# Mutating a minibinder against an actinomycete acetyltransferase

The target is an acetyltransferase from Actinomycetes.

Target sequence: MPTTERLTLRPWEPADRDRAFDLYSRWEVARWLGAEPRALAEPAEADDLIARFGSRCTPDGRYGVWAVEVRETGVIAGTLLLIPIPDGAGEIEIGWHFHPDSWGHGYATEAATAIRDRAFADGLTELYALVRPDNTRSAAVCHRLGMTPLGRTDRWYGTELEAFRLGR

Starting binder sequence: MSALTAEEVKAKIAAVLAAGGGPLSYEKMQAVIDLLAEHASDLSPEKQKEVRKRAVRVLSAADWNPPPLDSEFVDRLYRESVEAVRR

Predicted structure:
């Protein structure tokens, strides 16, 4: 699994249920996710969410939705994803969801940089990030990754999003 | 293929969602979108594209905050995609 200076990226596991619920039950996280944001209401929903994340992980580890673990503490700081965009034409999306207790440490940029570099080394020629309007924290990560803003589009996910692109 | 009723396509969608008891996987999402597209194949290409777009929206909402994938979800999916476009 990918590692960085401080982080290990690994599949979410059933044992991570409580942390997944803690992350995705918070409105300050959930409000930015999907076309119809909703915070998880009960821990059992985190079990389903973890199973869905696992279904997105390819056996070769090339694509997935991963837990971002801080090695020093063993705490899962958030999620990093690299997935084909549903109903896309082969476009690959990079994305992240980080717990408020882990904001301000540059973890999203660190994890995303490592996955970007590996994806390009593996032959990918471009990446997209799709961010809800006004999500300035995620937009800042996109800028730090060197991504070019494309403006608003409704091309993907059936809703209007701010799109960013990085070519190699 | 184009002869499926609304009730028949909803039943096929429900079967896809229930298969294996597993989550709403990428594979299940694509199969559901394909069923809706085939059902809407009598519509103009522009309207077929809109059906796909609306279906993607409903199915993608389920990825991050999973509701029960029950008959009510299937009804909503059909209503907000095919029915909305046919009106």
């Amino acid at each position: 699994m990918p590692t960085t200076e401080r982080l290990t990226l690994r599949p979410w596991e059933p044992a991570d249920r409580d942390r997944a619920f803690d992350l995705y039950s918070r409105w300050e996280v959930a409000r930015w996710l999907g076309a119809e944001p909703r915070a998880l209401a009960e821990p059992a929903e985190a079990d389903d969410l973890i199973a869905r994340f696992g279904s997105r992980c390819t056996p070769d580890g090339r694509y997935g939705v991963w837990a971002v673990e801080v090695r020093e503490t063993g705490v899962i700081a958030g999620t990093l994803l690299l997935i084909p965009i549903p109903d896309g034409a082969g476009e690959i999306e990079i994305g992240w969801h980080f717990h408020p207790d882990s904001w301000g440490h540059g973890y999203a940029t660190e994890a995303a940089t490592a996955i970007r570099d590996r994806a390009f080394a593996d032959g990918l020629t471009e990446l997209y990030a799709l961010v809800r309007p006004d999500n300035t924290r995620s937009a800042a990560v996109c800028h730090r990754l060197g991504m070019t803003p494309l403006g608003r589009t409704d091309r993907w996910y059936g809703t209007e999003l701010e799109a960013f692109r990085l070519g190699r | 293929m184009s002869a499926l009723t609304a009730e028949e396509v909803k039943a096929k969608i429900a079967a896809v969602l229930a298969a294996g008891g597993g989550p709403l996987s990428y594979e299940k999402m694509q199969a559901v979108i394909d069923l809706l597209a085939e059902h809407a194949s009598d519509l103009s290409p522009e309207k077929q594209k809109e059906v796909r777009k609306r279906a993607v929206r409903v199915l993608s909402a389920a990825d991050w905050n999973p509701p029960p994938l029950d008959s009510e979800f299937v009804d909503r999916l059909y209503r907000e995609s095919v029915e909305a476009v046919r009106r």

All structures and outcomes described here are computed predictions, and none has been measured in the laboratory.

## Trial 1: Asn65Asp

Binder Asn65 lies in a loop and rests against target Arg38. Mutating it to aspartate keeps its shape but adds a negative charge. The variant scores far below the starting design, which remains the parent sequence. No reliable binding pose emerges, so contacts cannot explain the loss, but an acid placed near an arginine evidently does not guarantee a useful salt bridge.

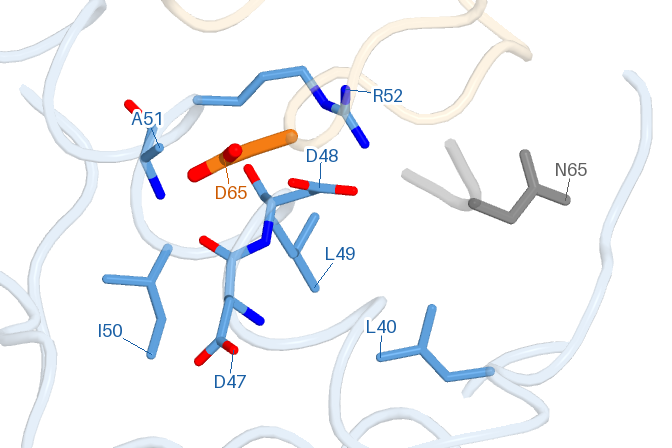
Asn65Asp overlaid on the parent's pose, with the old side chain gray, the new one orange and target residues, including Leu40, Asp48 and Arg52, blue. Dashes in these pictures mark polar contacts in a single prediction; the text goes by what most predictions agree on, which may be fewer bonds.

## Trial 2: Asp63Ala

Asp63, in binder helix 3, forms a salt bridge with target Arg56 and a backbone hydrogen bond to target Arg52. With alanine here, predicted affinity is essentially unchanged, and the mutation is not kept. The backbone bond survives while the salt bridge disappears, suggesting that this charge pair brings little net benefit.

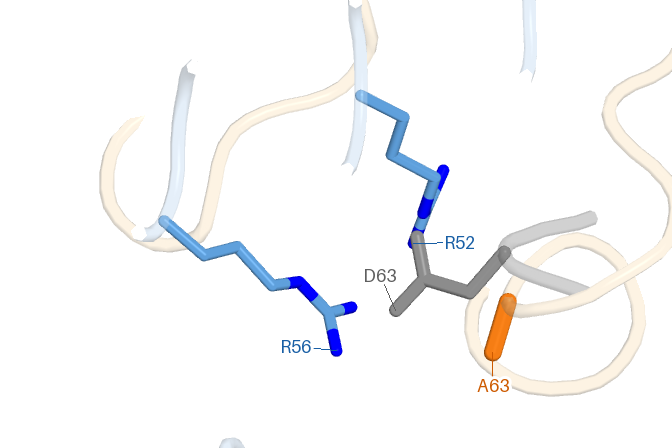
Asp63Ala beside target Arg52 and Arg56.

## Trial 3: Arg57Gln

Binder Arg57, in helix 3, lies against target Ala35 and Gly158 and hydrogen-bonds to Thr159. The shorter, neutral glutamine underperforms badly in silico and is discarded. The variant cannot be placed on the target with confidence; arginine's reach or charge may be needed here.

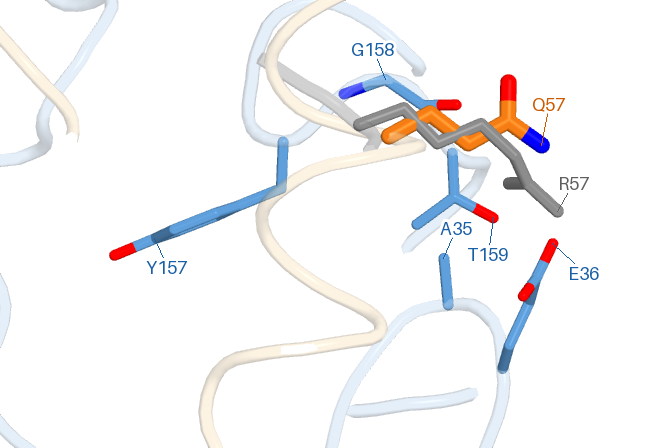
Arg57Gln with target Ala35, Gly158 and Thr159.

## Trial 4: Ser60Met

Ser60 of binder helix 3 touches target Tyr157. Replacing it with the long, nonpolar methionine gives a variant that scores level with the parent sequence, which is retained. Met60 reaches target Pro86 as well as Tyr157, but binder Tyr26 loses its packing with target Pro84, binder Met29 leaves target Pro86, and binder Ala62 loses its backbone bond to target Arg52. The gain and losses plausibly cancel.

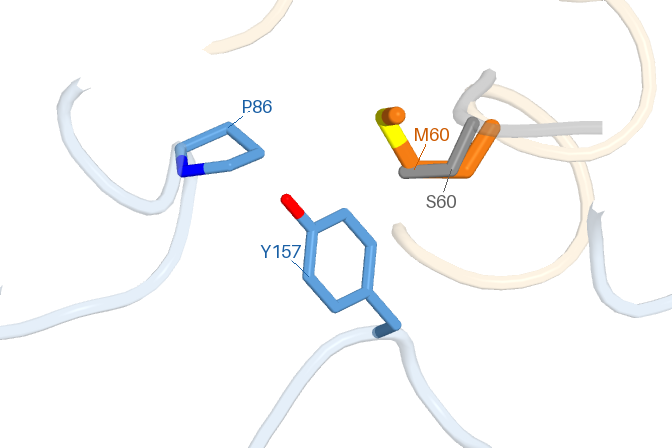
Ser60Met beside target Pro86 and Tyr157.

## Trial 5: Ser60Asn

The same serine next to target Tyr157 now becomes asparagine. Predicted affinity decreases, so serine stays. There is no dependable pose to interpret. Since the larger methionine is tolerated, size alone is an unlikely cause; a polar amide may be costly to bury beside the aromatic ring.

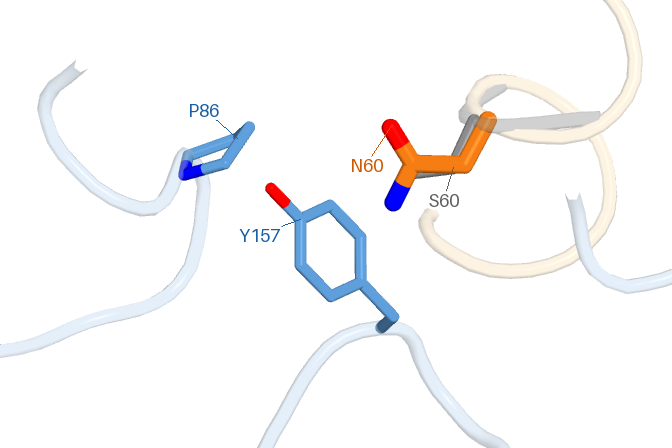
Ser60Asn beside target Pro86 and Tyr157.

## Trial 6: Ala61Asp and Pro67Asp

Two binder residues become aspartate: Ala61 in helix 3, which touches target Glu36, and Pro67 in the following loop, which has no persistent target contact. The double mutant outperforms the parent sequence in silico and replaces it.

Asp61 fits against target Gly34 and Ala35 and hydrogen-bonds to the backbone of Ala35 and Glu36, while binder Asp67 forms a salt bridge with target Arg38. Elsewhere, binder Ile33 and Arg52 engage target Asp87 and binder Asn65 bonds to the target Arg38 backbone, although binder Arg76 loses its salt bridge to target Glu36. Carboxylates suit both backbone NH groups and arginine, so either mutation could be responsible.

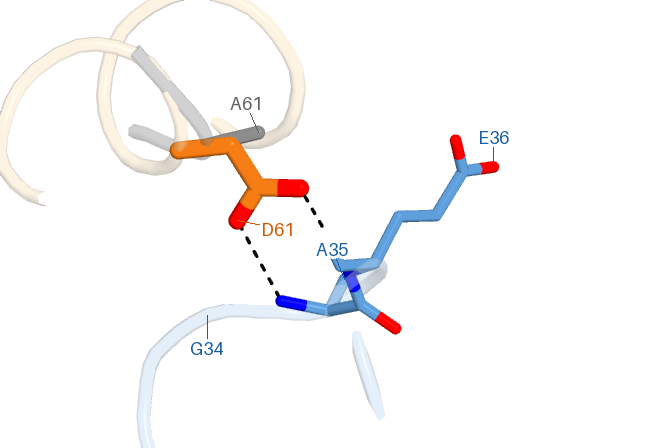
Ala61Asp with target Gly34, Ala35 and Glu36.

## Trial 7: Pro23Gly

Pro23, in the binder loop before helix 2, sits against target Ala51 and Arg52. Exchanging it for glycine yields a better predicted binder, which becomes the parent sequence. Gly23 only grazes target Ser55, but binder Leu24 shifts its backbone hydrogen bond from target Arg56 to Ser55. Binder Tyr26 trades a hydrogen bond to target Pro84 for packing against it, and binder Gln30 bonds to the target Asp87 backbone. Glycine's flexibility probably lets the loop and helix settle differently.

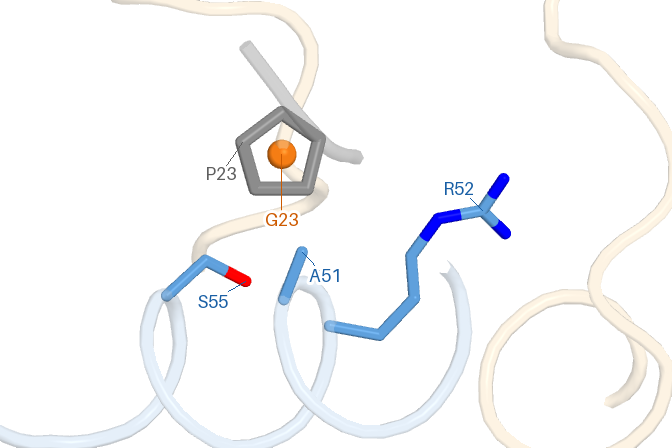
Pro23Gly near target Ala51, Arg52 and Ser55.

## Trial 8: Met29Gln

Met29 in binder helix 2 leans on target Pro86. Glutamine, similar in length but polar, sharply decreases predicted affinity and is not adopted. No convincing pose is found, though a reasonable inference is that the nonpolar proline ring prefers a nonpolar partner.

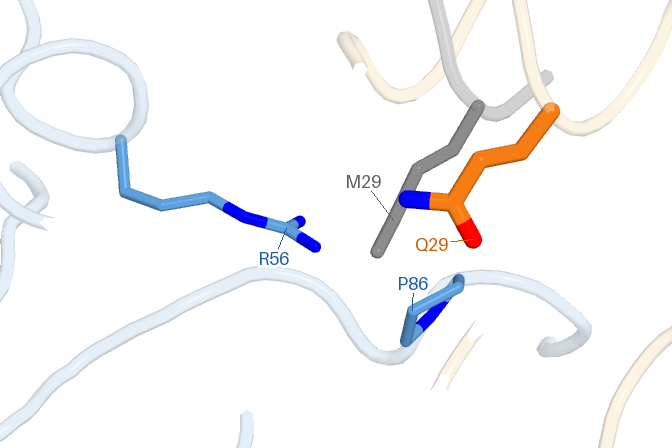
Met29Gln with target Arg56 and Pro86.

## Trial 9: Gly23Ala

Alanine adds a methyl group to binder loop residue Gly23, which only brushes target Ser55. This variant scores far below the parent sequence, and glycine is kept. Ala23 makes marginal contact with target Ala51 and Ser55, which does not explain so large a loss. As glycine also does better than proline, the loop may need a backbone conformation that both alternatives resist.

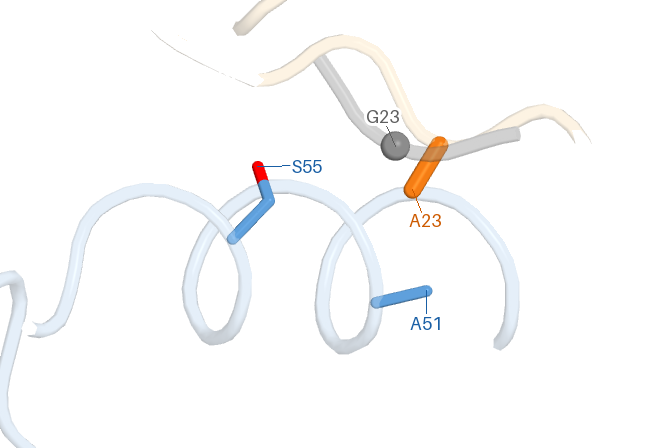
Gly23Ala near target Ala51 and Ser55.

## Trial 10: Asn65Gln

Binder loop residue Asn65 now hydrogen-bonds to the backbone of target Glu36 and Arg38 while resting on Arg38. Glutamine extends it by one methylene group. The result is a much poorer predicted binder and is set aside. Gln65 bonds to the backbone of target Leu33 and Glu36 and touches Pro37 and Arg38, but the bond to Arg38 is gone. Taken with Asn65Asp, this suggests that the site needs both a neutral amide and asparagine's length.

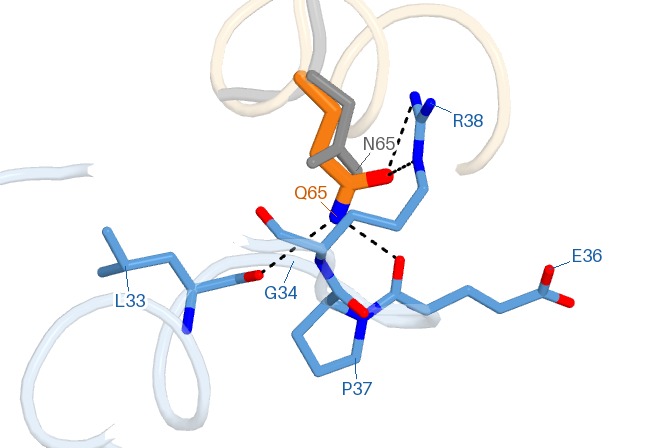
Asn65Gln with target Leu33, Glu36, Pro37 and Arg38.

## Trial 11: Asp61Asn

Asp61 in binder helix 3 contacts target Gly34 and Ala35 and bonds to the backbone of Ala35 and Glu36. Its neutral counterpart, asparagine, underperforms in silico, so aspartate remains. Asn61 keeps those bonds but packs against target Glu36 instead, and binder Gln30 and Ile33 lose contacts with target Asp87. A charged acceptor may hold this stretch of backbone more firmly than an amide does.

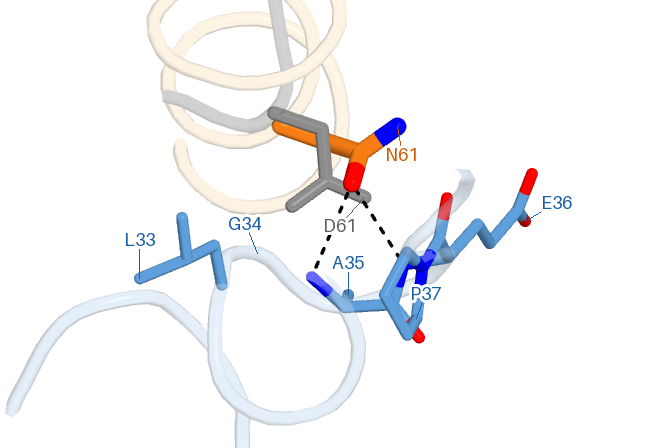
Asp61Asn beside target residues Leu33 to Pro37.

## Trial 12: Val56Ser

Val56 in binder helix 3 nestles against target Pro86 and Tyr157. When it becomes serine, predicted affinity decreases steeply, and the parent sequence stands. Ser56 scarcely reaches either ring, so the likely cost is the nonpolar packing supplied by valine's branched side chain.

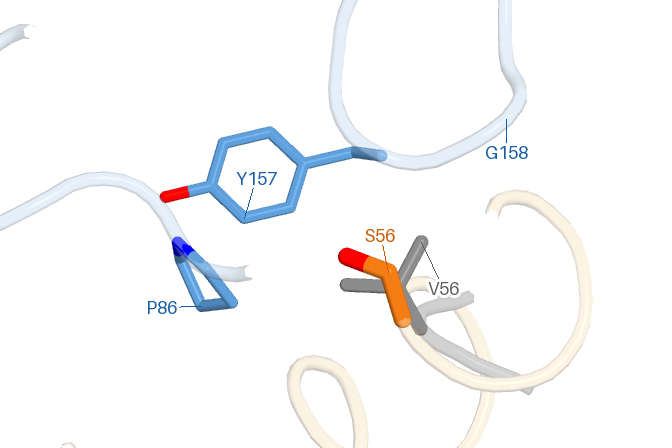
Val56Ser with target Pro86, Tyr157 and Gly158.

## Trial 13: Asp63Ala

Alanine again replaces Asp63 in binder helix 3, which still forms a salt bridge with target Arg56. This time the variant scores above the parent sequence and is carried forward. Ala63 lightly touches target Leu49, Arg52, Phe53 and Arg56, and binder Lys53 gains packing against target Asp154.

A small neutral residue may avoid the cost of stripping water from a charge near this partly nonpolar patch. The same mutation makes no clear difference in trial 2, so its value appears to depend on the mutations adopted since.

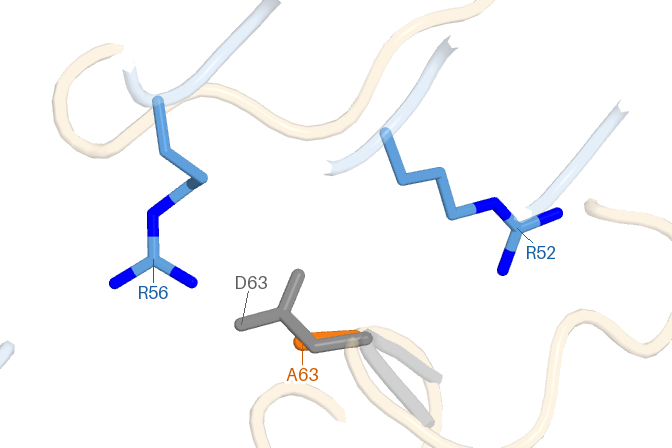
Asp63Ala with target Arg52 and Arg56.

## Trial 14: Met29Tyr

Binder Met29, in helix 2, currently touches target Arg56 and Pro86. A tyrosine here underperforms by a wide margin in silico and is dropped. Tyr29 retains only the Pro86 contact. Binder Gln30 moves its hydrogen bonding from target Asp87 to the Pro86 backbone, and binder Ile33 loses contact with Asp87. The rigid ring may displace helix 2; given the glutamine result, methionine seems to suit by being both flexible and nonpolar.

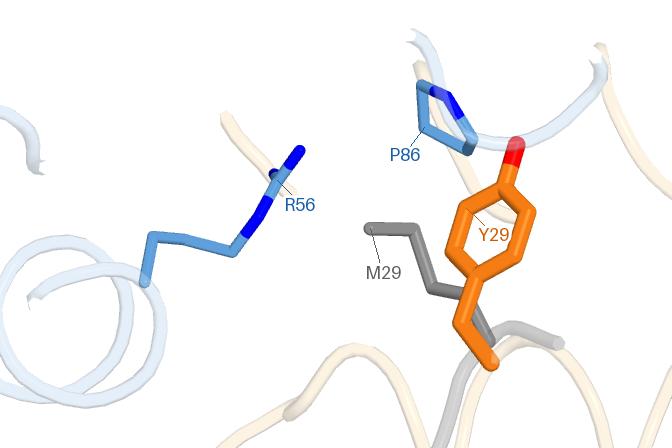
Met29Tyr beside target Arg56 and Pro86.

## Trial 15: Ile33Tyr and Arg57Gln

Ile33 in binder helix 2, which contacts target Asp87, becomes tyrosine. Arg57 in binder helix 3, which lies against target Ala35 and Gly158, becomes glutamine. Together they score far below the parent sequence, and neither is kept.

Tyr33 merely skims target Pro86, binder Gln57 reaches target Ala35 but not Gly158, and binder Gln30 loses its bonds to target Asp87. Arg57Gln alone is very damaging in trial 3 and could account for the loss, leaving the effect of Ile33Tyr unresolved.

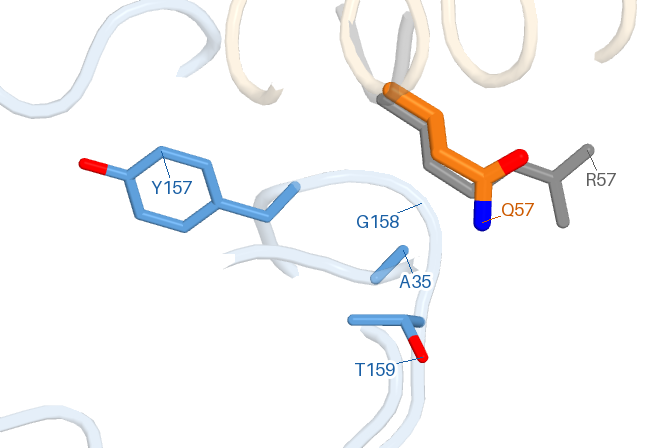
Arg57Gln near target Ala35, Tyr157, Gly158 and Thr159.

## Trial 16: Tyr26Phe and Arg52Asn

Phenylalanine replaces binder Tyr26, which rests on target Pro84 and Pro86 from helix 2. Asparagine replaces binder Arg52 in helix 3, which packs against target Asp87 and forms a salt bridge with it. The pair makes a poorer predicted binder and is not adopted.

Phe26 keeps only the Pro84 contact, and binder Asn52 offers target Asp87 a hydrogen bond in place of the salt bridge. Reduced proline packing, the lost charge pair or both may be responsible.

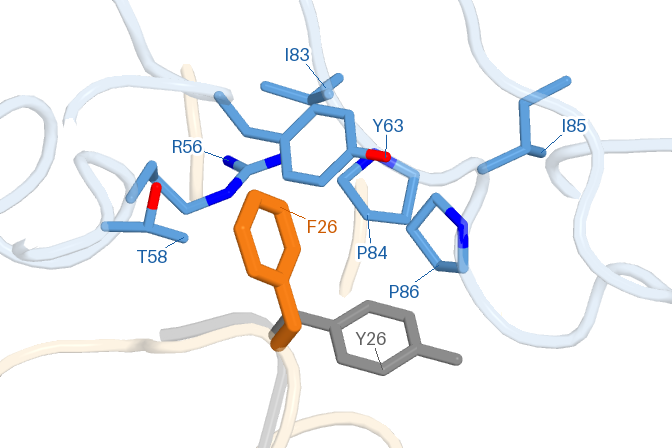
Tyr26Phe with target residues including Arg56, Pro84 and Pro86.

## What the predictions favor

The best design comes from trial 13. It carries Pro23Gly, Ala61Asp, Asp63Ala and Pro67Asp, scores far above the starting design and has a confidently modelled interface.

Final binder sequence: MSALTAEEVKAKIAAVLAAGGGGLSYEKMQAVIDLLAEHASDLSPEKQKEVRKRAVRVLSDAAWNPDPLDSEFVDRLYRESVEAVRR

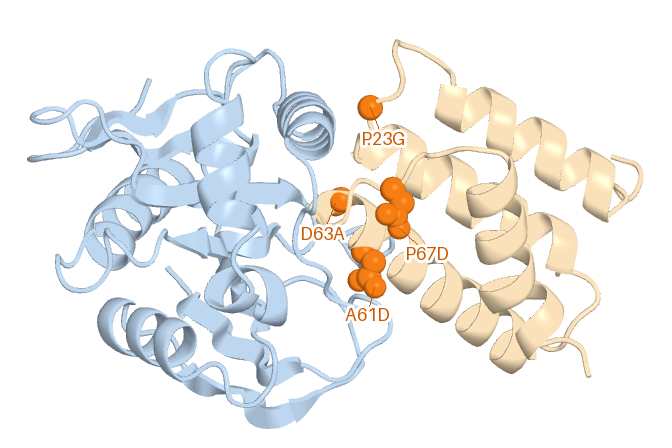
The final complex, with the target pale blue, the binder pale orange and side chains that differ from the start as orange spheres.

Around target Pro86 and Tyr157, the predictions favor well-fitted nonpolar side chains: methionine at binder position 29 and valine at 56, with serine or methionine acceptable at 60. Binder Tyr26 covers the target prolines, and binder Gln30, Ile33 and Arg52 surround target Asp87, though no trial isolates their contributions. Binder Trp64 contacts target Leu33, Phe53, Leu81 and His97 and looks like an anchor, but is never mutated.

Along the target loop from Gly34 to Arg38, they favor short side chains that hydrogen-bond to backbone, namely binder Asp61 and Asn65, together with the long binder Arg57. Binder Asp67 complements target Arg38, although it is tested only in combination. Glycine is preferred at binder position 23 and, once the other adopted mutations are present, alanine at 63.

In the binder, the predictions argue against glutamine or an aromatic ring at 29, a small polar residue at 56, an amide at 57, 60 or 61, and restricting the backbone at 23. At position 65, even a small change in length or charge carries a large predicted cost.